# Fitting an antibody Fv to an AlpA family regulator

The surface covered here belongs to an AlpA family phage regulatory protein from Gammaproteobacteria and consists mostly of helices and their adjoining loops. All structures and binding effects are computational predictions, not experimental measurements.

Target sequence: MLHCSGQCERLVREADRRAITGVTRTLWWKMEREGLAPKRVRLSIHCVAWRLSDLLWWIEQRKAA

Starting Fv: VH: QVQLVQSGAEVKKPGSSVKVSCKASGGTSRYSSYSWVRQAPGQGLEWMGWILLASGRTNYAQKFQGRVIITADESSNTAYMELNSLKSEDTAVYYCAKESVKSSILGGRIRYYLEDIWGQGTMVTVSS VL: DIVLTQTPLSLPVSLGDQASISCRSSQSLEDLLGIINLHWYLQKPGQSPKLLIYKVSNRASGVPDRFSGSGSGTDFTLKISRVEAEDLGVYFCSQKLGFKSITFGAGTKLELK

A model of the two together, with the target as the first chain:
């Protein structure tokens, strides 16, 4: 399937996204609509997720200062 | 310490394409982003687009949408910018810039800071 | 796109003067979590731009403490307490709001009278 040396992409669903980012669902989804957070990936008609690499990048940008 | 080395100057005819490379050396975080910014002679800075290294996600300035392609090769720590359908107005110095968050230990504490490193620039001249 | 308006476009100074450069944005640069990604760069003649100040007020590595940044909302200021010859060049503000476009101000040329 997907193969990479060192790190592989992982798709995370809402519960894990919230745990990783620490942002409530309402605020995160508002941020996403306003272009302030990484956009979701649609896995199927009824299933959305976020790339872990996007979430970790987003977190890293918040650490400076 | 990280350095960015860009490919050499190019002279192009209108209607052709150019692909500029930007190789990072030294320690590089997977959670870096690369931006491409150009500067026409005597003018200011104009952002063209960025790529997130880890995910490959790109975003392009609307002015360049459809003409610019930004890619990165994580294994070689190299970012690329290709600009198609060149016009005389595209004559400029093209810069790559890499942004990442770094940490250091100072006085027993972890401190985070922004690292923003620019390449030397690549002159692209578009003339008949 | 977010427009950044810098004033003045040219700032003649004598060495040792205090200098102040303004950057005003067409909309608030604060995200919904209170982060403002407003940065300042200096481009000396014949050189690539170099980061001076990030996130409004944080000095980049190696930047002397005579440089300071401040501001909020739409109005931002870069100050140089005592101008030295090495400070001459063109200053740009830039913004990075979320995952959208990055924009730059038109630049302010700091030059000797």
């Amino acid at each position: 399937m997907l193969h990479c040396s060192g790190q592989c992409e992982r798709l995370v669903r809402e519960a894990d996204r919230r745990a990783i980012t620490g942002v409530t669902r309402t605020l995160w989804w508002k941020m996403e609509r306003e272009g302030l957070a990484p956009k979701r990936v649609r896995l199927s008609i009824h299933c959305v997720a976020w790339r872990l690499s996007d979430l970790l990048w987003w977190i890293e940008q918040r650490k400076a200062a | 310490q990280v350095q960015l080395v860009q490919s050499g100057a190019e002279v192009k005819k209108p209607g052709s394409s150019v692909k500029v490379s930007c190789k990072a050396s030294g320690g590089t975080s997977r959670y870096s982003s690369y931006s491409w910014v150009r500067q026409a002679p005597g003018q200011g800075l104009e952002w063209m687009g960025w790529i997130l290294l880890a995910s490959g996600r790109t975003n392009y300035a609307q002015k360049f949408q459809g003409r610019v392609i930004i890619t990165a090769d994580e294994s070689s720590n190299t970012a690329y910018m290709e600009l198609n359908s060149l016009k005389s107005e595209d004559t400029a110095v093209y810069y790559c810039a890499k942004e990442s968050v770094k940490s250091s230990i100072l006085g027993g504490r972890i401190r985070y800071y922004l690292e923003d490193i620019w390449g030397q620039g690549t002159m692209v001249t578009v003339s008949s | 796109d977010i427009v950044l308006t810098q004033t003045p476009l040219s700032l003649p100074v004598s060495l040792g003067d205090q200098a102040s450069i303004s950057c005003r944005s067409s909309q608030s640069l604060e995200d919904l979590l209170g982060i403002i990604n407003l940065h300042w760069y200096l481009q000396k003649p014949g050189q690539s731009p170099k980061l001076l100040i990030y996130k409004v007020s944080n000095r980049a590595s190696g930047v002397p403490d005579r440089f300071s940044g401040s501001g909020s909302g739409t109005d931002f200021t870069l100050k140089i307490s005592r101008v030295e010859a090495e400070d001459l060049g063109v200053y740009f503000c830039s913004q990075k709001l979320g995952f959208k476009s990055i924009t730059f101000g038109a630049g302010t040329k700091l030059e000797l009278k």

Numbering is sequential along each chain. Antibody residues are marked heavy or light, and unmarked residues belong to the target. Each design modifies the running best, initially the starting Fv, which has no reliably modelled position on the target.

## Design 1

Heavy L52E/light L32P replaces leucines in CDR-H2 and CDR-L1, neither with known contacts. For this variant, predicted binding deteriorates. Its placement stays uncertain, so contacts offer no explanation.

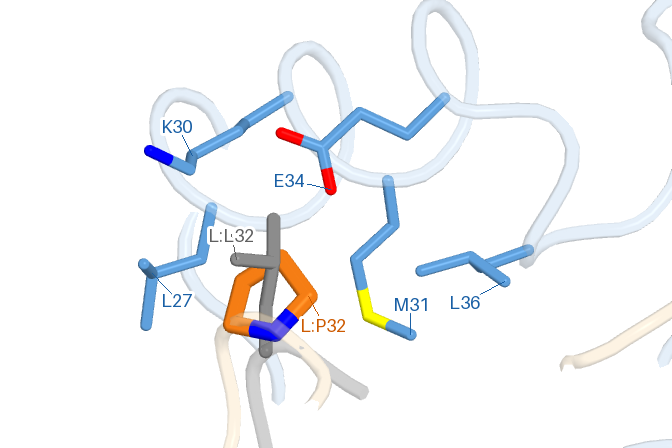
Light L32P near L27, K30, M31 and L36, with the old side chain gray, the new one orange and target residues blue. Only one of the repeated predictions is pictured each time, with dashes for its possible hydrogen bonds; the discussion ignores those that don't recur across predictions.

## Design 2

Heavy S55P/V101T/Y112R with light N58Y alters CDR-H2, CDR-H3 and CDR-L2, again without known contacts. The computed call: worse. No dependable complex emerges to show why.

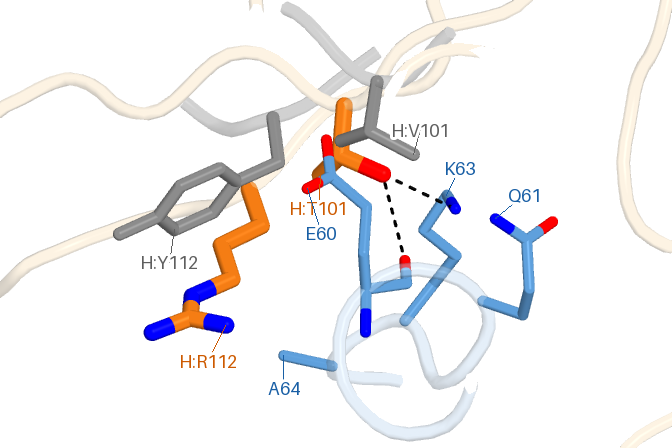
Heavy V101T/Y112R near E60, Q61, K63 and A64.

## Design 3

Heavy Y113F/light D31E removes a hydroxyl in CDR-H3 and lengthens an acid in CDR-L1, both with undefined partners. With these substitutions, modelled binding appears diminished. The interface remains unresolved, and the starting Fv is kept.

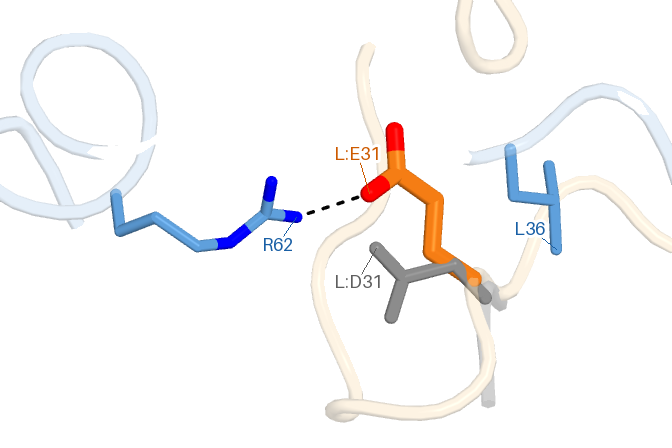
Light D31E near L36 and R62.

## Design 4

Heavy S32A with light I35L/Y54V changes CDR-H1, CDR-L1 and a framework position, none with established contacts. One would expect this variant to bind more tightly, and it becomes the running best.

A credible complex now appears. Light L35 packs against R62 and light V54 against A65, while heavy A32 makes no consistent contact. The three contributions cannot be separated.

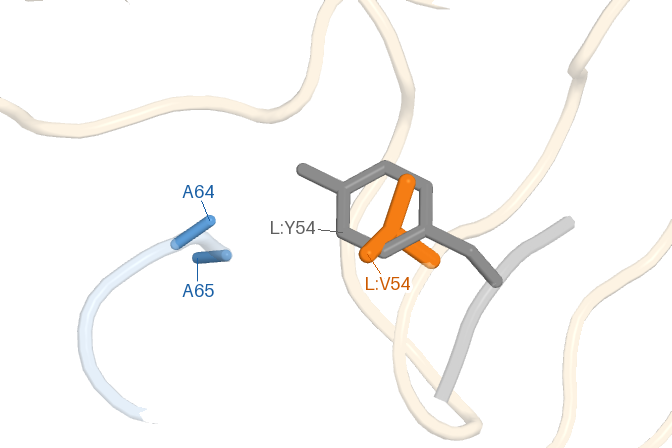
Light Y54V near A64 and A65.

## Design 5

Heavy Y31I/light K100R replaces a CDR-H1 tyrosine resting on S53, L56, W57 and E60, and a CDR-L3 lysine grazing E34 and G35. As I read the prediction, this is a gain for binding, and both substitutions carry forward.

Heavy I31 keeps L56, W57 and E60, a largely nonpolar patch that plausibly suits a compact hydrocarbon. Light R100 packs on G35 and hydrogen-bonds to the E34 backbone. Either change could be responsible.

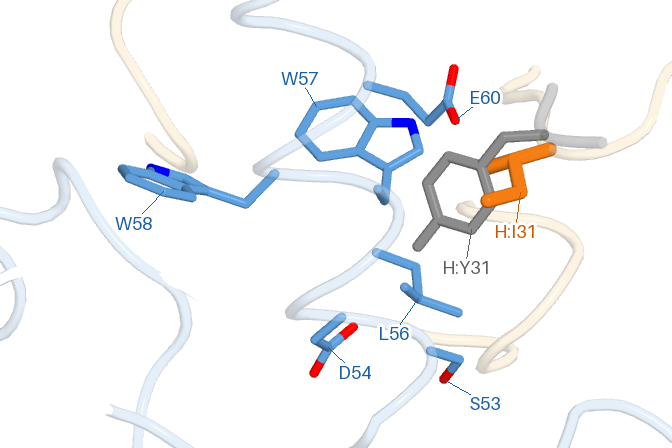
Heavy Y31I near S53, L56, W57 and E60.

## Design 6

Heavy S55G/R57K alters two CDR-H2 partners of D54. The serine hydrogen-bonds to it, and the arginine forms a salt bridge while lying near the like-charged R51. For this variant, predicted binding deteriorates sharply.

No reliable complex remains. Glycine removes the hydroxyl and loosens the loop, which may matter, although the lysine could also contribute.

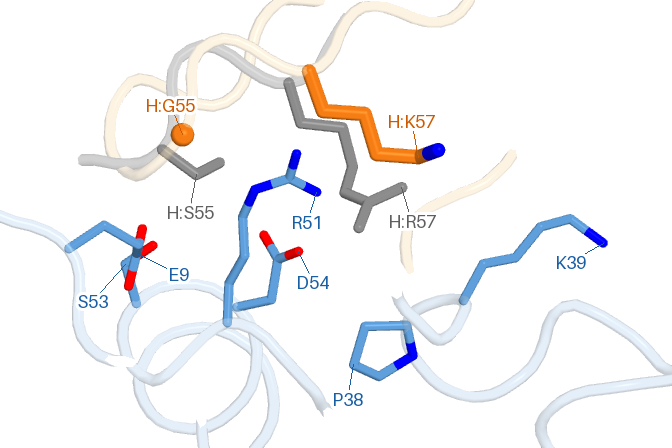
Heavy S55G/R57K laid onto the earlier design's pose, near R51, S53 and D54.

## Design 7

Heavy R30Y/S33N/Y112W comes with light L32Y. In CDR-H1, heavy R30 has no steady partner and heavy S33 brushes W57. Heavy Y112 packs on K63 and shares a backbone hydrogen bond with A65, while light L32 nestles among L27, K30, M31 and L36. The computed call: far worse.

The model no longer settles on a placement. Tyrosine may crowd the leucine's site, but four changes obscure the cause.

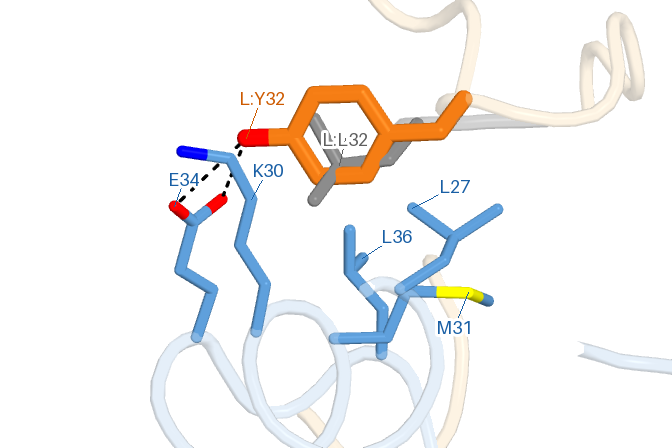
Light L32Y near L27, K30, M31 and L36.

## Design 8

Heavy A54S/Y112W comes with light L33W/R100I. Heavy A54, in CDR-H2, skims S53, and heavy Y112 meets K63 and A65. Light L33, in CDR-L1, packs against L27, M31, W58 and R62, and light R100 bonds to the E34 backbone. With these substitutions, modelled binding appears greatly diminished.

The interface becomes undefined. Tryptophan may be too bulky at light 33, though heavy Y112W is also shared with the previous loss.

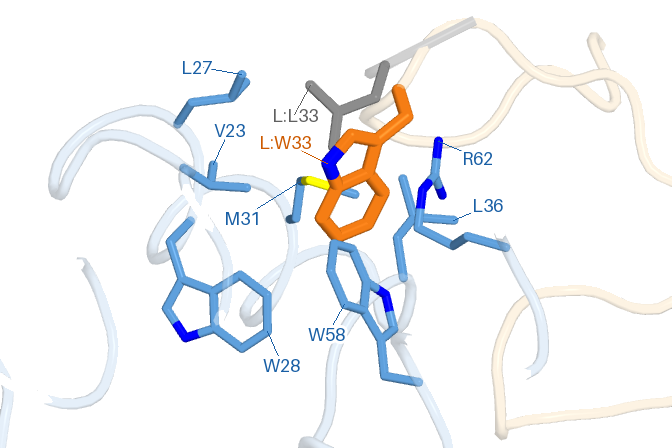
Light L33W laid onto the earlier design's pose, near L27, M31, W58 and R62.

## Design 9

Heavy S33E/light L35Y replaces the serine brushing W57 and the leucine lying against R62. One would expect this variant to bind much more weakly than the running best.

It has no trustworthy placement. A carboxylate may be poorly solvated beside the W57 ring, or tyrosine may not fit against R62.

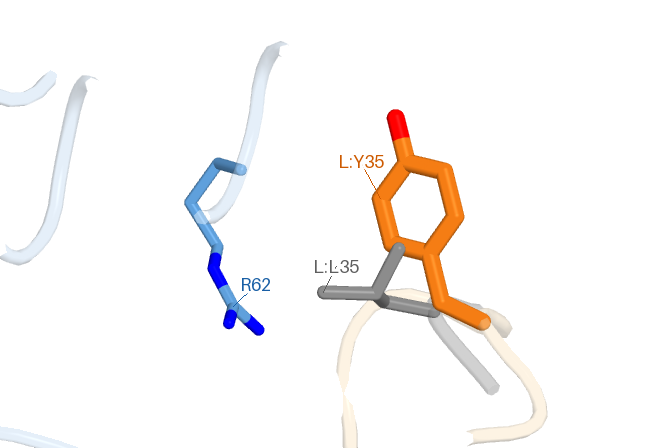
Light L35Y near R62.

## Design 10

Heavy Y113I/L114V changes two CDR-H3 residues that lightly touch A64, the leucine also reaching Q61. To my eye, the prediction makes this a non-event for binding, and the running best stays.

Heavy I113 grazes A64 and A65. Heavy V114 packs on both and forms a backbone hydrogen bond with A65, while heavy Y112 gains A64. Extra contact with the target's presumably flexible end seems to add little.

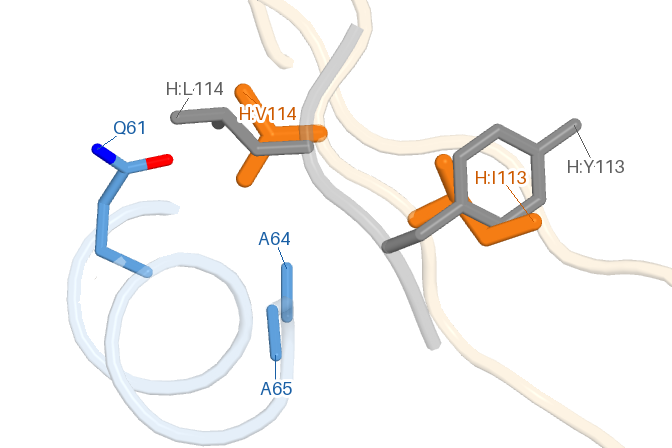
Heavy Y113I/L114V near Q61, A64 and A65.

## Design 11

Heavy L52A comes with light D31T/L35E/F99G. Heavy L52 packs on W57 and light L35 on R62, while light D31 touches L36 and forms a salt bridge with R62. Light F99, in CDR-L3, contacts A37, P38, W57 and W58, its backbone hydrogen-bonded to that of G35. For this variant, predicted binding deteriorates severely.

No convincing complex forms. Stripping away nonpolar surface and a salt bridge together is the likely reason.

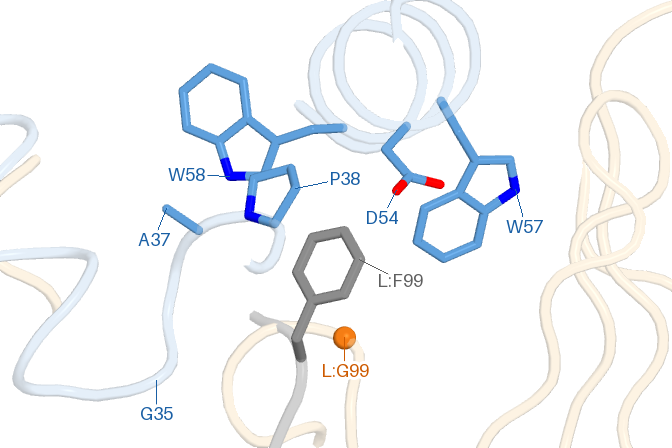
Light F99G near G35, A37, P38, W57 and W58.

## Design 12

Heavy A54K/light F99L replaces the alanine skimming S53 and the phenylalanine against A37, P38, W57 and W58. The computed call: much worse.

The placement is again uncertain. Leucine, like glycine, may fail to replace a flat ring among tryptophans and proline, although the long, charged lysine is another suspect.

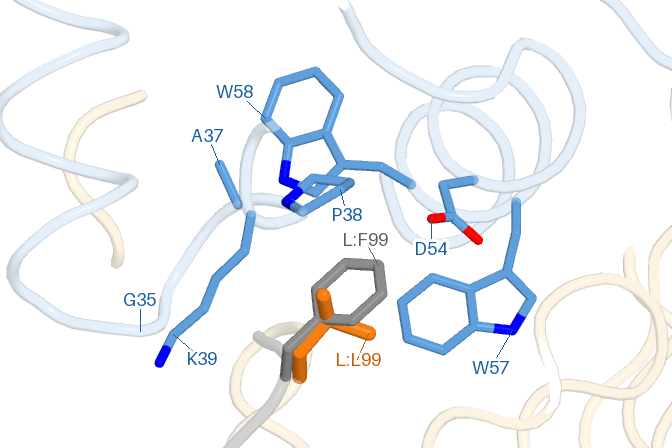
Light F99L near A37, P38, W57 and W58.

## Design 13

Light D31Q/R100K changes the aspartate paired with R62 and the arginine bonded to the E34 backbone. In the presence of this pair, modelled binding appears strongly diminished.

The complex loses definition. Neutral glutamine cannot form the salt bridge, a plausible cost, but the arginine is gone too.

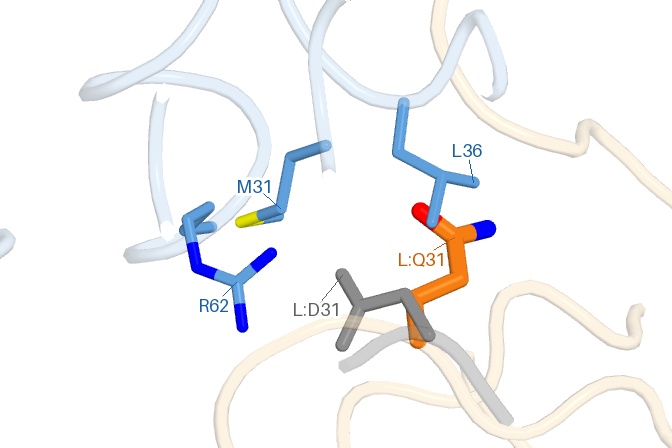
Light D31Q laid onto the earlier design's pose, near M31, L36 and R62.

## Design 14

Heavy L52Y/light L32Y replaces one leucine on W57 and another among L27, K30, M31 and L36. One would expect this variant to bind far more weakly.

No dependable placement survives. Both designs containing light L32Y fare badly, consistent with crowding, though neither tests it alone.

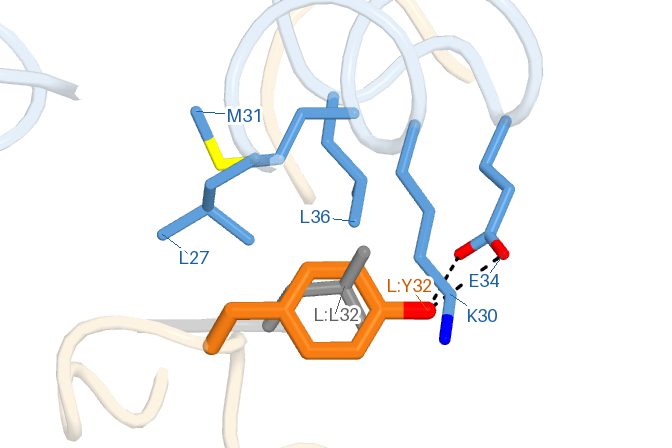
Light L32Y near L27, K30, M31, E34 and L36.

## Design 15

Heavy A54G/light R100K trims the alanine beside S53 and replaces the arginine at E34 and G35. On my reading of the prediction, binding is essentially unchanged, so neither substitution is kept.

Heavy G54 grazes E9 and S53, and light K100 only brushes E34 and G35. Unless the glycine compensates, the arginine's hydrogen bond is dispensable. That points toward light D31Q in design 13 and heavy Y31I in design 5 as the more influential changes.

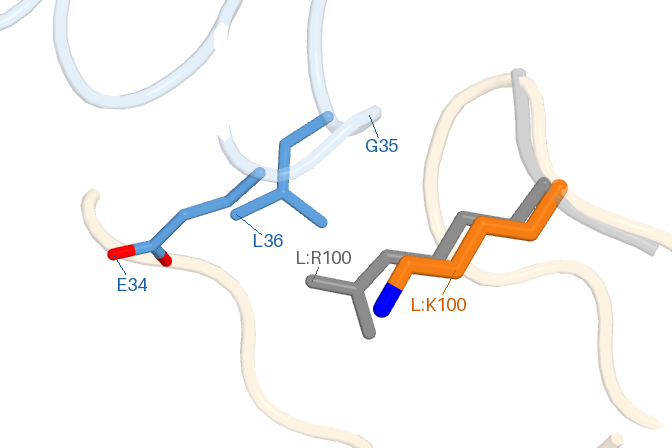
Light R100K near E34, G35 and L36.

## Design 16

Heavy L114G/light L33K replaces a leucine in slight contact with Q61 and A64 and another packed against L27, M31, W58 and R62. For this variant, predicted binding deteriorates greatly.

The model finds no firm placement. Lysine would bring charge into a nonpolar site beside the positive R62, while glycine might loosen CDR-H3.

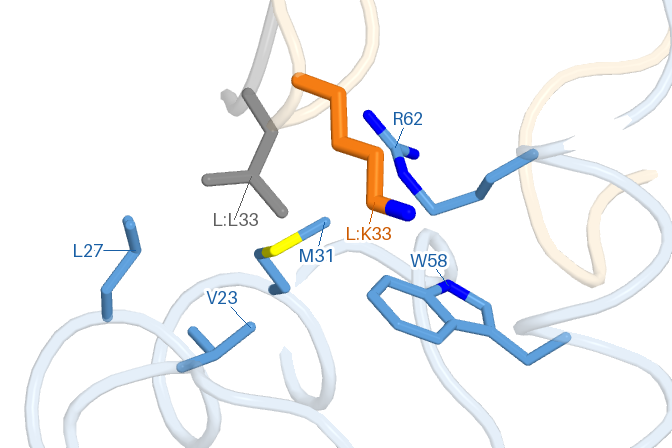
Light L33K laid onto the earlier design's pose, near L27, M31, W58 and R62.

## Design 17

Heavy A54G/light V54Y trims the alanine beside S53 and restores the original framework tyrosine where valine touches A65. The computed call: better, giving a new running best.

Heavy G54 again grazes E9 and S53, and light Y54 packs on A64. Heavy S55 gains a backbone-mediated hydrogen bond with S53, and light K55 gains contact with A65. Hydrogen bonds from heavy Y112 to A65 and from light K55 to R62 disappear. Design 15 hints that the tyrosine contributes more than the glycine, so light Y54V may not have driven the gain in design 4.

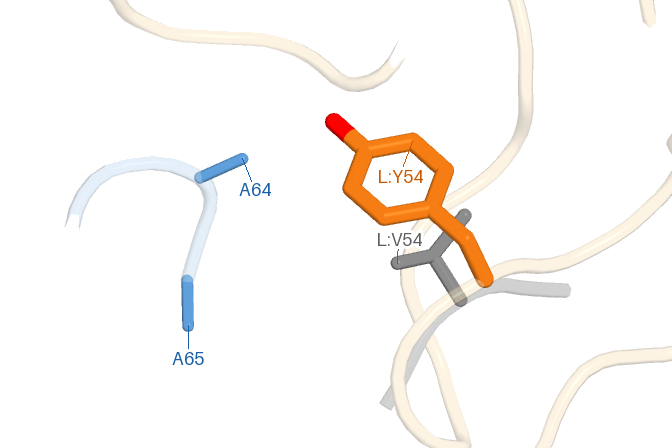
Light V54Y near A64 and A65.

## Design 18

Heavy S33I/L52I/R57T/E99R spans all three heavy CDRs. Heavy S33 and L52 now both pack on W57, and heavy E99 skims Q61. Heavy R57 forms a salt bridge with D54 and bonds to the K39 backbone, but lies near R51. With these substitutions, modelled binding appears enhanced, and all four are kept.

Heavy I33, I52 and R99 all pack on W57, and heavy T57 hydrogen-bonds to D54. Light N37 gains a hydrogen bond to Q61, while the new heavy S55 and light K55 contacts from design 17 lapse. Better enclosure of W57 and relief of repulsion from R51 could both help. The D54 salt bridge appears unnecessary here.

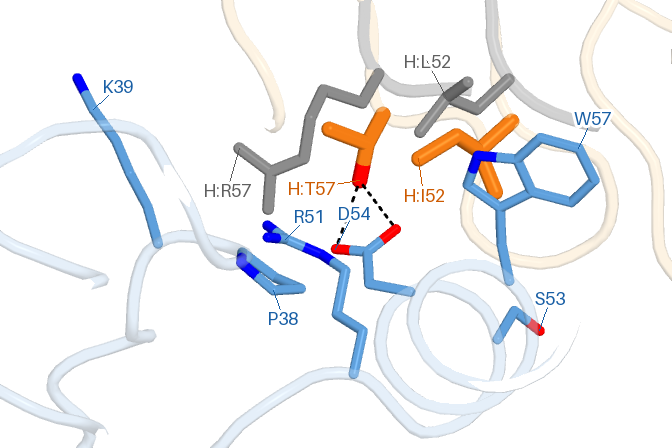
Heavy L52I/R57T near R51, D54 and W57.

## What the target favors

Design 18 is the overall best, with a confidently modelled interface and predicted binding far better than at the start.

Final Fv: VH: QVQLVQSGAEVKKPGSSVKVSCKASGGTSRIAIYSWVRQAPGQGLEWMGWIILGSGTTNYAQKFQGRVIITADESSNTAYMELNSLKSEDTAVYYCAKRSVKSSILGGRIRYYLEDIWGQGTMVTVSS VL: DIVLTQTPLSLPVSLGDQASISCRSSQSLEDLLGLINLHWYLQKPGQSPKLLIYKVSNRASGVPDRFSGSGSGTDFTLKISRVEAEDLGVYFCSQKLGFRSITFGAGTKLELK

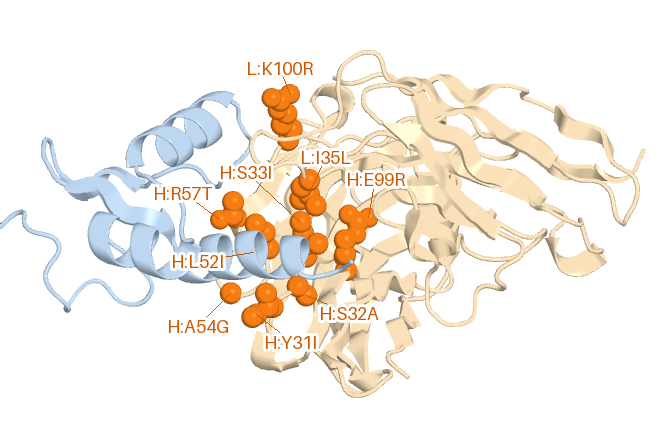
The final complex, with the target pale blue, the binder pale orange and side chains differing from the start as orange spheres.

The predictions favor nonpolar packing around W57, supplied by isoleucines at heavy 31, 33 and 52, with heavy R99 alongside. They favor an aromatic ring at light 99 against A37, P38, W57 and W58, and leucines at light 32 and 33 on the patch around L27 and M31.

Polar groups complete the modelled interface. Light D31 pairs with R62, which light L35 packs against, and the small hydroxyl side chains of heavy S55 and T57 bond to D54. Light N37 and K55 bond along Q61 to A64, while light Y54 and heavy Y112 rest on the target's end. Light 100 and heavy 113 and 114 seem more permissive, within limits.

The predictions argue against bulky rings at light 32, 33 and 35 or heavy 52, charge at light 33 or heavy 33, shrinking light F99, and neutralizing light D31. Because every design combines substitutions, each of these preferences remains an inference.